Substitutions in a nanobody against an Acidobacteriota winged helix-turn-helix protein

The target, a winged helix-turn-helix domain-containing protein from Acidobacteriota (possibly just one domain of it): MDAMATVEEIGTAAGIVWRFLRAEGPATLTSTERSVSLPRSLVSMALGWLAREGKLVVEIGERSVHYSVTD

The starting binder, a 125-residue nanobody: QVQLVESGGGVVQPGRSLRLSCAASGSISSIFISGWYRQAPGKQRELVASILSFSGLTNYADSVKGRFTISRDNSKNTMYLQMNSLKPEDTAVYYCYAIDAKYFSASDVPPDEYWGQGTQVTVSS

The predicted pose of the binder on its target:
Amino acid sequence: MDAMATVEEIGTAAGIVWRFLRAEGPATLTSTERSVSLPRSLVSMALGWLAREGKLVVEIGERSVHYSVTD
Amino acid sequence: QVQLVESGGGVVQPGRSLRLSCAASGSISSIFISGWYRQAPGKQRELVASILSFSGLTNYADSVKGRFTISRDNSKNTMYLQMNSLKPEDTAVYYCYAIDAKYFSASDVPPDEYWGQGTQVTVSS
């Protein structure tokens, strides 16, 4: 299966992830995907979208990576 | 406003098949993603399969790849999960779900999540 999400689908997922991280961040990738009920691959693309928009903050700790958003 | 109703669960022997259905009522012309979660006693809820409405991109849990197939019939507003080669480990309550969301760039409206009530699947000899 090599289908790709559309630009619209990725943007929609980015909005969902952004709203979650604004309310509940910082969060790990696993915590985010569980909380938003989206598959990991789509959440990962959503995080890339937010990073491109300059809205993503990545905190790299010893044991985990946490994501949060600005604005 | 949207209601999801699962059907097709039951008790079957290992190696058999079941087909779950999830019928949607109400105005759901803009579903973003839909699919199936399951929860076995004492375990966390896990994603089984999902399908993106526009691209048709599917995702499956590793434990069900090659055995389960998610599909949609848009003319009947119904989603299906074909479950082949069932194992005792597949025993769980299966929930269908859908997320209704507008394209993010056009609106700041929160997405709506809809969940079915669950249907029991029991695989035992």

The site comprised a target helix running through Glu9, Thr12 and Arg19, the loop before it, and a second patch around Ser37, Leu38 and Pro39. At the start, binder Phe32 in CDR1 lay against the helix and target Leu42, CDR2 gathered around target Glu9, and CDR3 reached toward target Arg19. Numbering is sequential along each chain and follows no antibody scheme.

All structures and binding outcomes here are computed predictions, with no measurements behind them. Each step made one substitution in the reference, meaning the best design up to that point.

The first step, S107L in CDR3, left predicted affinity about the same. The serine had no steady partner, and the leucine settled against target Gly15. Covering that bit of helix brought no evident benefit, and the starting design remained the reference.

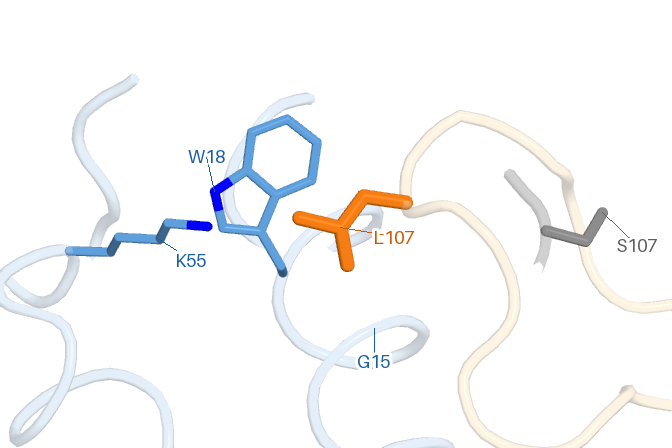
S107L near target Gly15, Trp18 and Lys55, with the old binder laid onto the new pose, the old side chain in gray, the new one in orange and target residues in blue. Here and below, any dashes link polar atoms that lie close in one sampled model; the text follows the consensus of the predictions, so the two can differ.

With I33R in CDR1, the binder was predicted to bind far more weakly. Ile33 had rested against target Leu38 and Pro39, whereas the arginine variant could not be placed reliably. A long, charged side chain probably suited this nonpolar patch poorly, and isoleucine was retained.

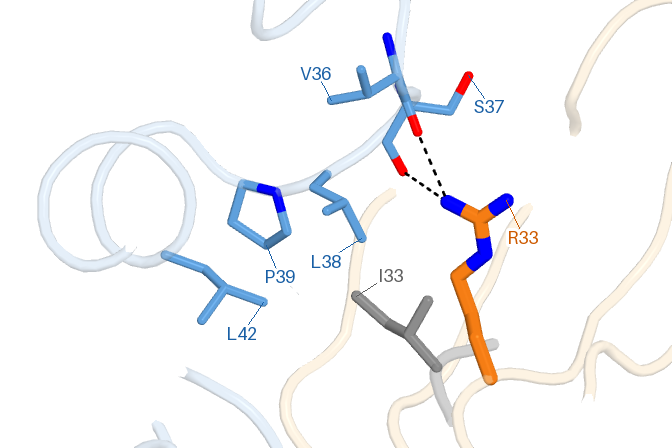
I33R beside target Ser37, Leu38, Pro39 and Leu42.

P110E in CDR3 made little difference to predicted affinity. The proline's packing against target Arg19 gave way to a salt bridge, while the backbone of binder Asp108 lost its hydrogen bond to the same arginine. Gain and loss may have cancelled, and the reference stood.

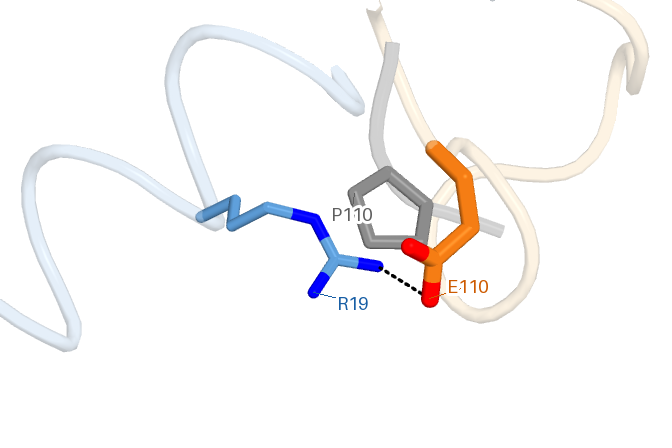
P110E with target Arg19.

Predicted affinity fell sharply with S50L in CDR2. Ser50 had only grazed target Pro39, and the leucine variant gave no dependable model of the complex. So faint an original contact did not explain the loss. The substitution was dropped.

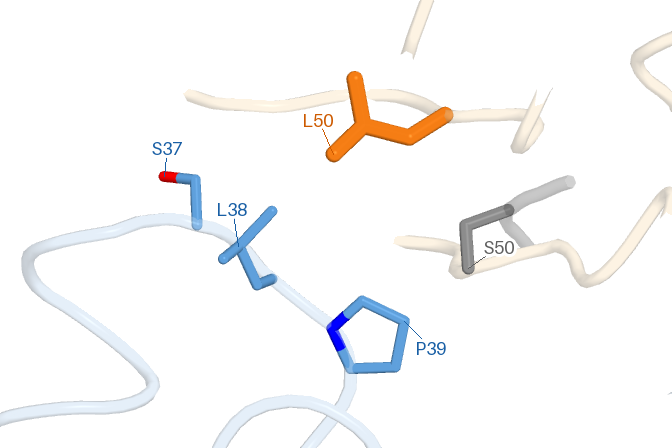
S50L near target Ser37, Leu38 and Pro39.

S55D, also in CDR2, was predicted to bind much more weakly. Ser55 had hydrogen-bonded to target Glu9 through both backbone and side chain, and with aspartate the binding mode became uncertain. Replacing a hydroxyl donor with a negative charge beside a glutamate was the likely problem, so serine stayed.

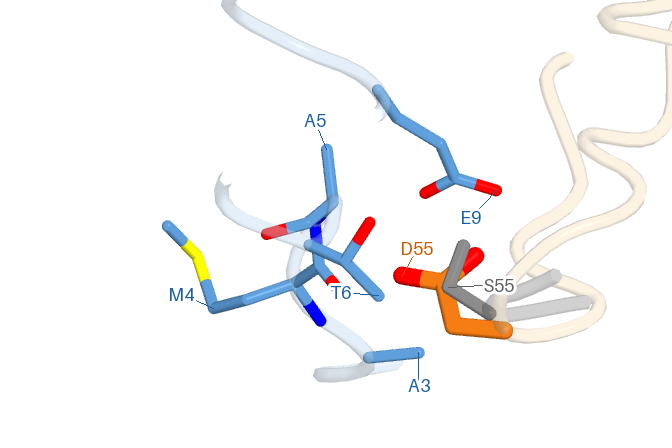
S55D near target Ala5, Thr6 and Glu9, with the variant laid onto the earlier design's pose.

After E113D in CDR3, predicted affinity was essentially unchanged. The glutamate had brushed target Val36 and Ser37, and the shorter aspartate made no lasting contact. Binder Phe104 picked up target Gly11, and the binder's Ser107 backbone bonded to target Arg19, but the variant did not displace the reference.

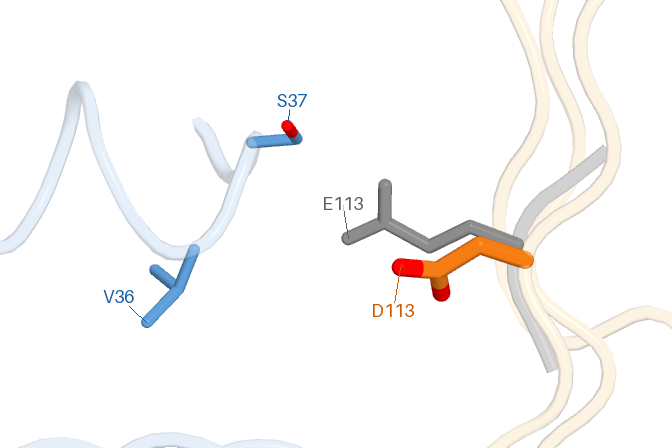
E113D near target Val36 and Ser37.

S50Y in CDR2 was predicted to bind about as tightly as the reference. The tyrosine lay against target Pro39, taking over a contact from binder Asn59, which moved to target Ala3. Aromatic rings often pack well on proline, and the tolerance of this one suggested that bulk alone had not been leucine's problem. Ser50 was kept.

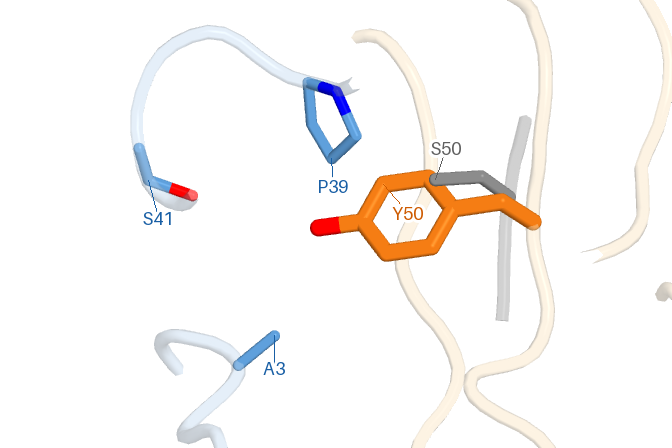
S50Y with target Ala3, Pro39 and Ser41.

F54L in CDR2 raised predicted affinity, and the variant became the reference. Phenylalanine had packed against target Thr6 and Glu9; leucine lay against Glu8 and Glu9 and preserved the backbone hydrogen bond to Glu9. Farther away, the backbone of binder Tyr103 gained hydrogen bonding to target Thr12, and binder Arg45 bonded to target Ser37. The smaller side chain may have let the nanobody seat better on the helix.

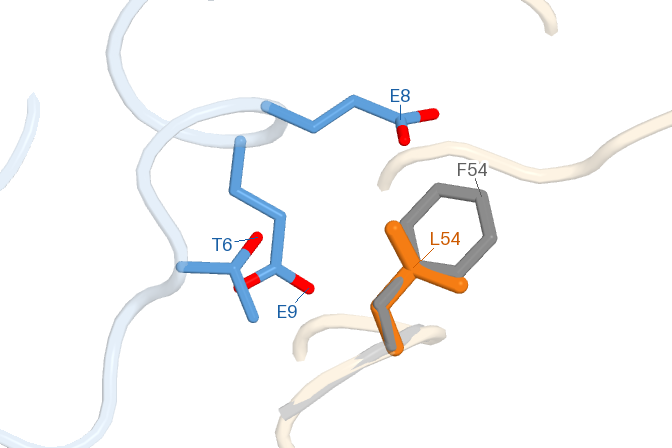
F54L beside target Thr6, Glu8 and Glu9.

With L52H in CDR2, predicted affinity was far lower. Leu52 had packed against target Ala5 and Glu9, and the histidine variant had no trustworthy placement. A flat, polar ring was probably a poor replacement for the leucine's shape and nonpolar surface. Leucine was retained.

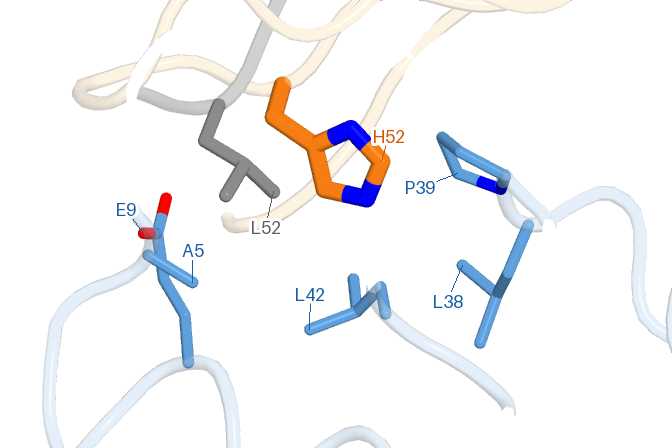
L52H among target Ala5, Glu9, Leu38 and Leu42.

S107L, now in the Leu54 background, left predicted affinity roughly level. Where serine had skimmed target Trp18 and Arg19, leucine packed against Gly15 and Trp18 and bonded to Arg19 through its backbone. However, the hydrogen bonds from binder Tyr103 and Arg45 that had arrived with F54L disappeared. This looked like an even trade, and it was not adopted.

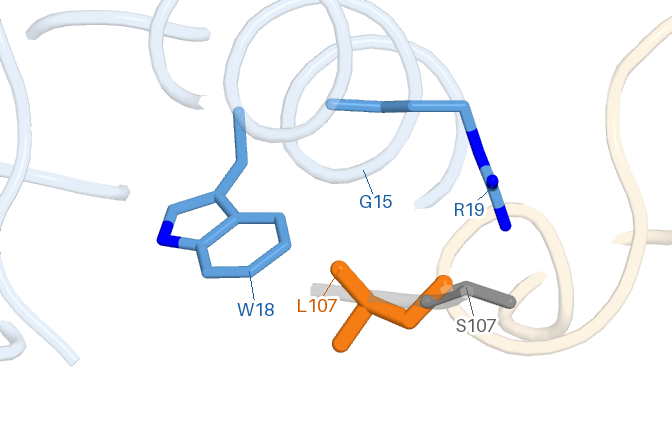
S107L with target Gly15, Trp18 and Arg19.

The CDR2 substitution S55Y was predicted to weaken binding greatly. No credible complex emerged to replace the one in which Ser55 bonded to target Glu9. Tyrosine also has a hydroxyl, but holds it much farther from the backbone. Together with S55D, this suggested a need for a small donor close to the glutamate, and serine again stayed.

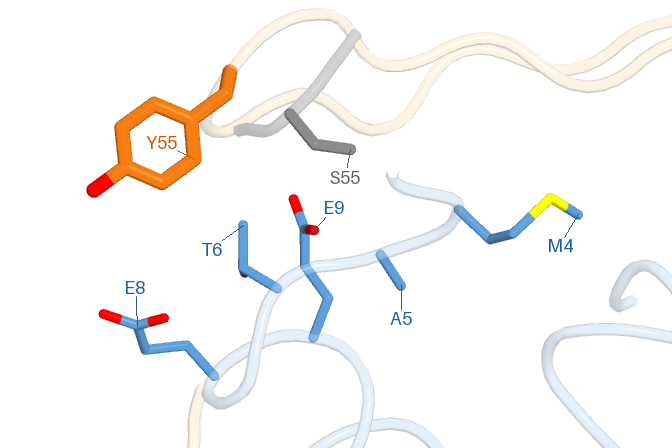
S55Y near target Ala5, Thr6, Glu8 and Glu9.

S105G in CDR3 was predicted to bind more tightly and was carried forward. The serine had hydrogen-bonded to target Glu53, whereas the glycine made backbone-to-backbone hydrogen bonds with target Gly11 and Gly15. Those glycines leave the helix surface unusually open, and removing the binder's side chain plausibly let the two main chains approach. The bond from binder Arg45 to target Ser37 was lost, suggesting it was dispensable.

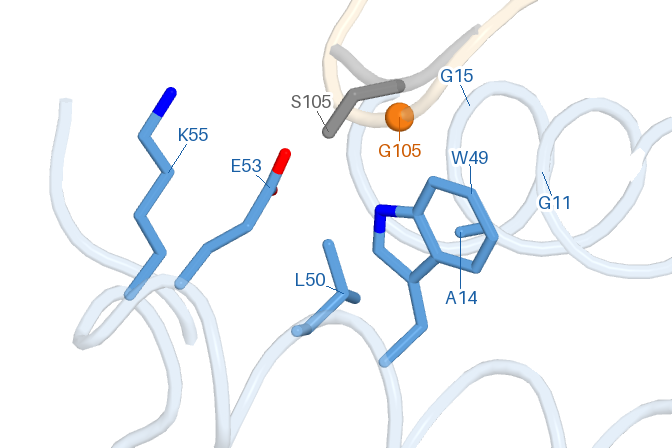
S105G near target Gly11, Ala14, Gly15 and Glu53.

On this new reference, S107L lowered predicted affinity. The serine had been in only glancing contact with the helix; leucine packed against target Gly15 and bonded to Arg19 through its backbone. Despite some gains elsewhere, binder Lys102 lost its salt bridge to target Glu8, and binder Phe32 left target Leu38. A previously neutral substitution may have become costly once CDR3 sat differently, and it was set aside.

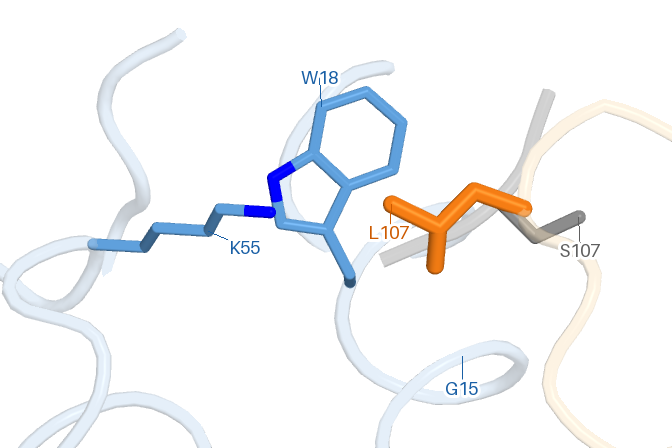
S107L with target Gly15, Trp18 and Lys55.

D108Y in CDR3 was predicted to bind more weakly. Asp108 had formed a salt bridge with target Arg22 and a backbone hydrogen bond with Arg19. Tyrosine instead packed against target Gly15 and Trp18 and hydrogen-bonded to Glu53 and Lys55, while binder Lys102 and Leu54 both lost target Glu8. The new contacts apparently could not make up for the lost charge pairs, so aspartate remained.

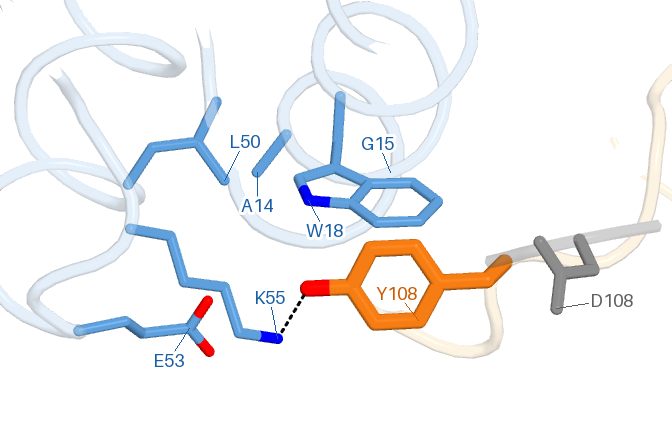
D108Y near target Gly15, Trp18, Glu53 and Lys55, with the old binder laid onto the new pose.

Predicted affinity hardly moved with L54T in CDR2. Threonine gave up the leucine's packing against target Glu8 but kept both the packing and the backbone hydrogen bond at Glu9, and binder Phe32 lost target Leu38. The position seemed to accept either of these side chains smaller than phenylalanine. Leu54 stayed in the reference.

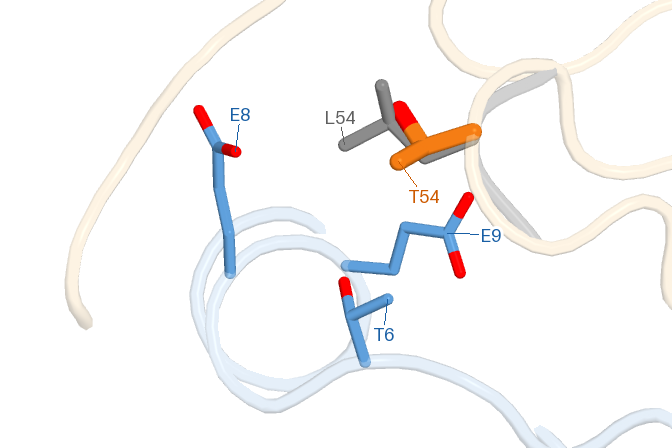
L54T beside target Thr6, Glu8 and Glu9.

I99L in CDR3 gave higher predicted affinity and became the reference. The isoleucine had lightly touched target Ile16, Val36, Ser37 and Leu38, and the leucine had no consistent target contact. Binder Ala106 gained packing against target Lys55, while binder Pro110 left target Arg19. These contacts did not clearly explain the gain, which may have come from a change in loop shape.

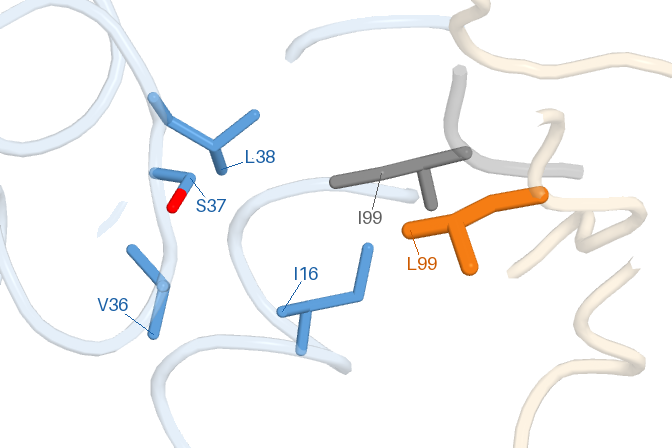
I99L near target Ile16, Val36, Ser37 and Leu38.

In the Leu99 background, D108Y brought a large drop in predicted affinity. Aspartate had lain against target Trp18 and paired with Arg22. Tyrosine covered target Ala14, Gly15 and Trp18 and again bonded to Glu53 and Lys55, but the nanobody shifted, separating binder Tyr37 from its hydrogen bond with target Ser37. Both tyrosine variants had lost the Arg22 salt bridge, which pointed to its value, and Asp108 was kept.

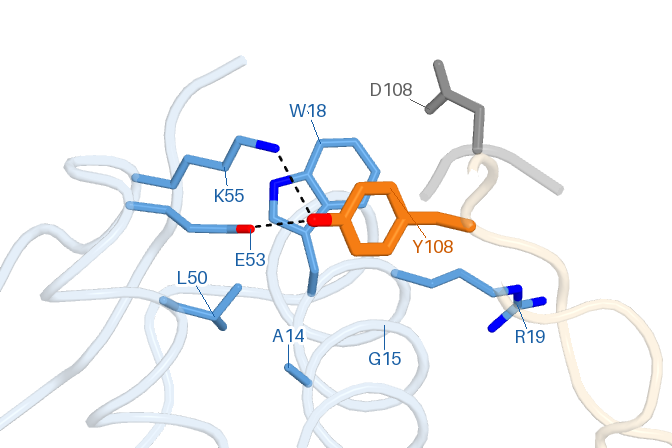
D108Y with target Ala14, Gly15, Trp18, Glu53 and Lys55.

L57G in CDR2 was predicted to bind far more weakly. Leu57 had by now come to rest on target Pro39, and glycine merely brushed the target's N-terminal residues. Neighboring contacts rearranged, with binder Leu52 losing target Leu42 and binder Phe32 losing target Leu38. Lost nonpolar cover and a looser loop could both have contributed. The reference was unchanged.

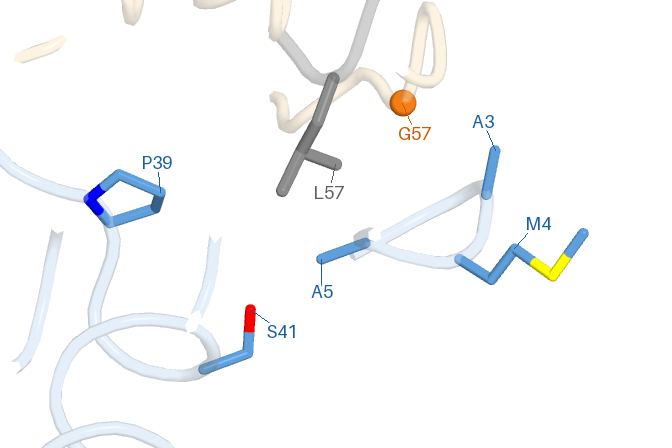
L57G near target Ala3, Met4, Ala5 and Pro39.

With L52I in CDR2, predicted affinity was much lower. Both leucine and isoleucine packed against target Glu9 and Leu42, so the contacts offered no explanation. Isoleucine branches closer to the backbone and may have strained the local fit. As with histidine, the result suggested that leucine's particular shape mattered, and it was retained.

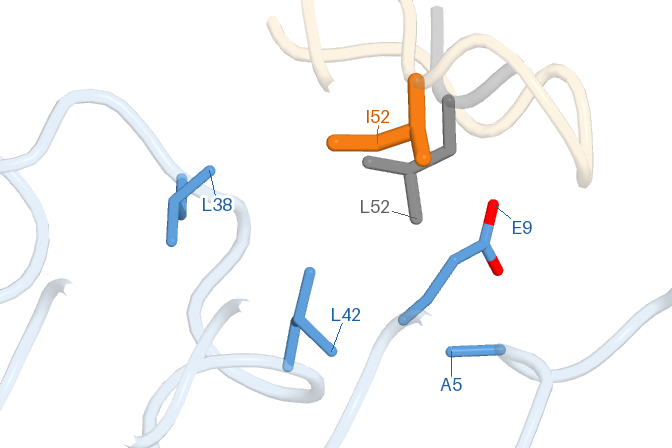
L52I among target Ala5, Glu9, Leu38 and Leu42.

The best design overall carried F54L, S105G and I99L. It was predicted to bind far more tightly than the start, although confidence in its modelled interface was only moderate.

Its sequence: QVQLVESGGGVVQPGRSLRLSCAASGSISSIFISGWYRQAPGKQRELVASILSLSGLTNYADSVKGRFTISRDNSKNTMYLQMNSLKPEDTAVYYCYALDAKYFGASDVPPDEYWGQGTQVTVSS

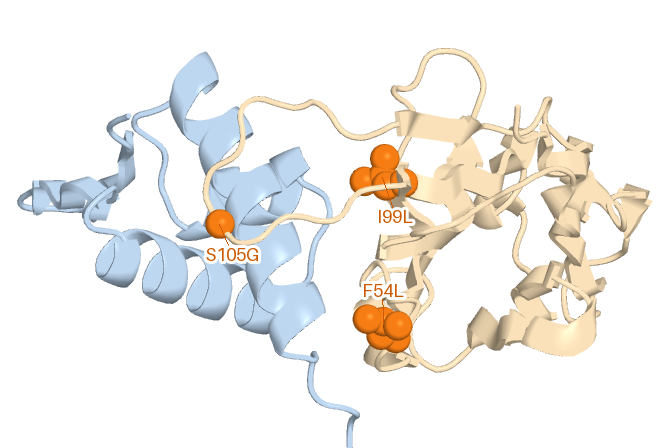
The whole final complex, with the target in pale blue, the binder in pale orange and the side chains that differ from the start as orange spheres.

For this target, the predictions favored a CDR2 fitted closely around target Glu9: leucine at binder position 52, a modest side chain such as leucine or threonine at 54, and serine's small hydroxyl at 55. They also favored nonpolar residues facing the target's Leu38, Pro39 and Leu42 patch, including Leu57 and Ile33, though the latter had no steady contact in the final model. Binder Phe32, never varied, spanned that patch and the helix.

In CDR3, the predictions favored a main chain lying close to the helix, with binder Gly105 at target Gly11 and Gly15, the Tyr103 backbone at target Thr12, and leucine at 99 in an apparently indirect role. Salt bridges flanked this stretch, from binder Asp108 to target Arg22 and from the unvaried binder Lys102 to target Glu8.

The predictions argued against arginine at binder position 33, leucine at 50, histidine or isoleucine at 52, aspartate or tyrosine at 55, and glycine at 57. Added bulk at 107 or 108 made new contacts but never raised predicted affinity, so such contacts are best weighed against those they displace.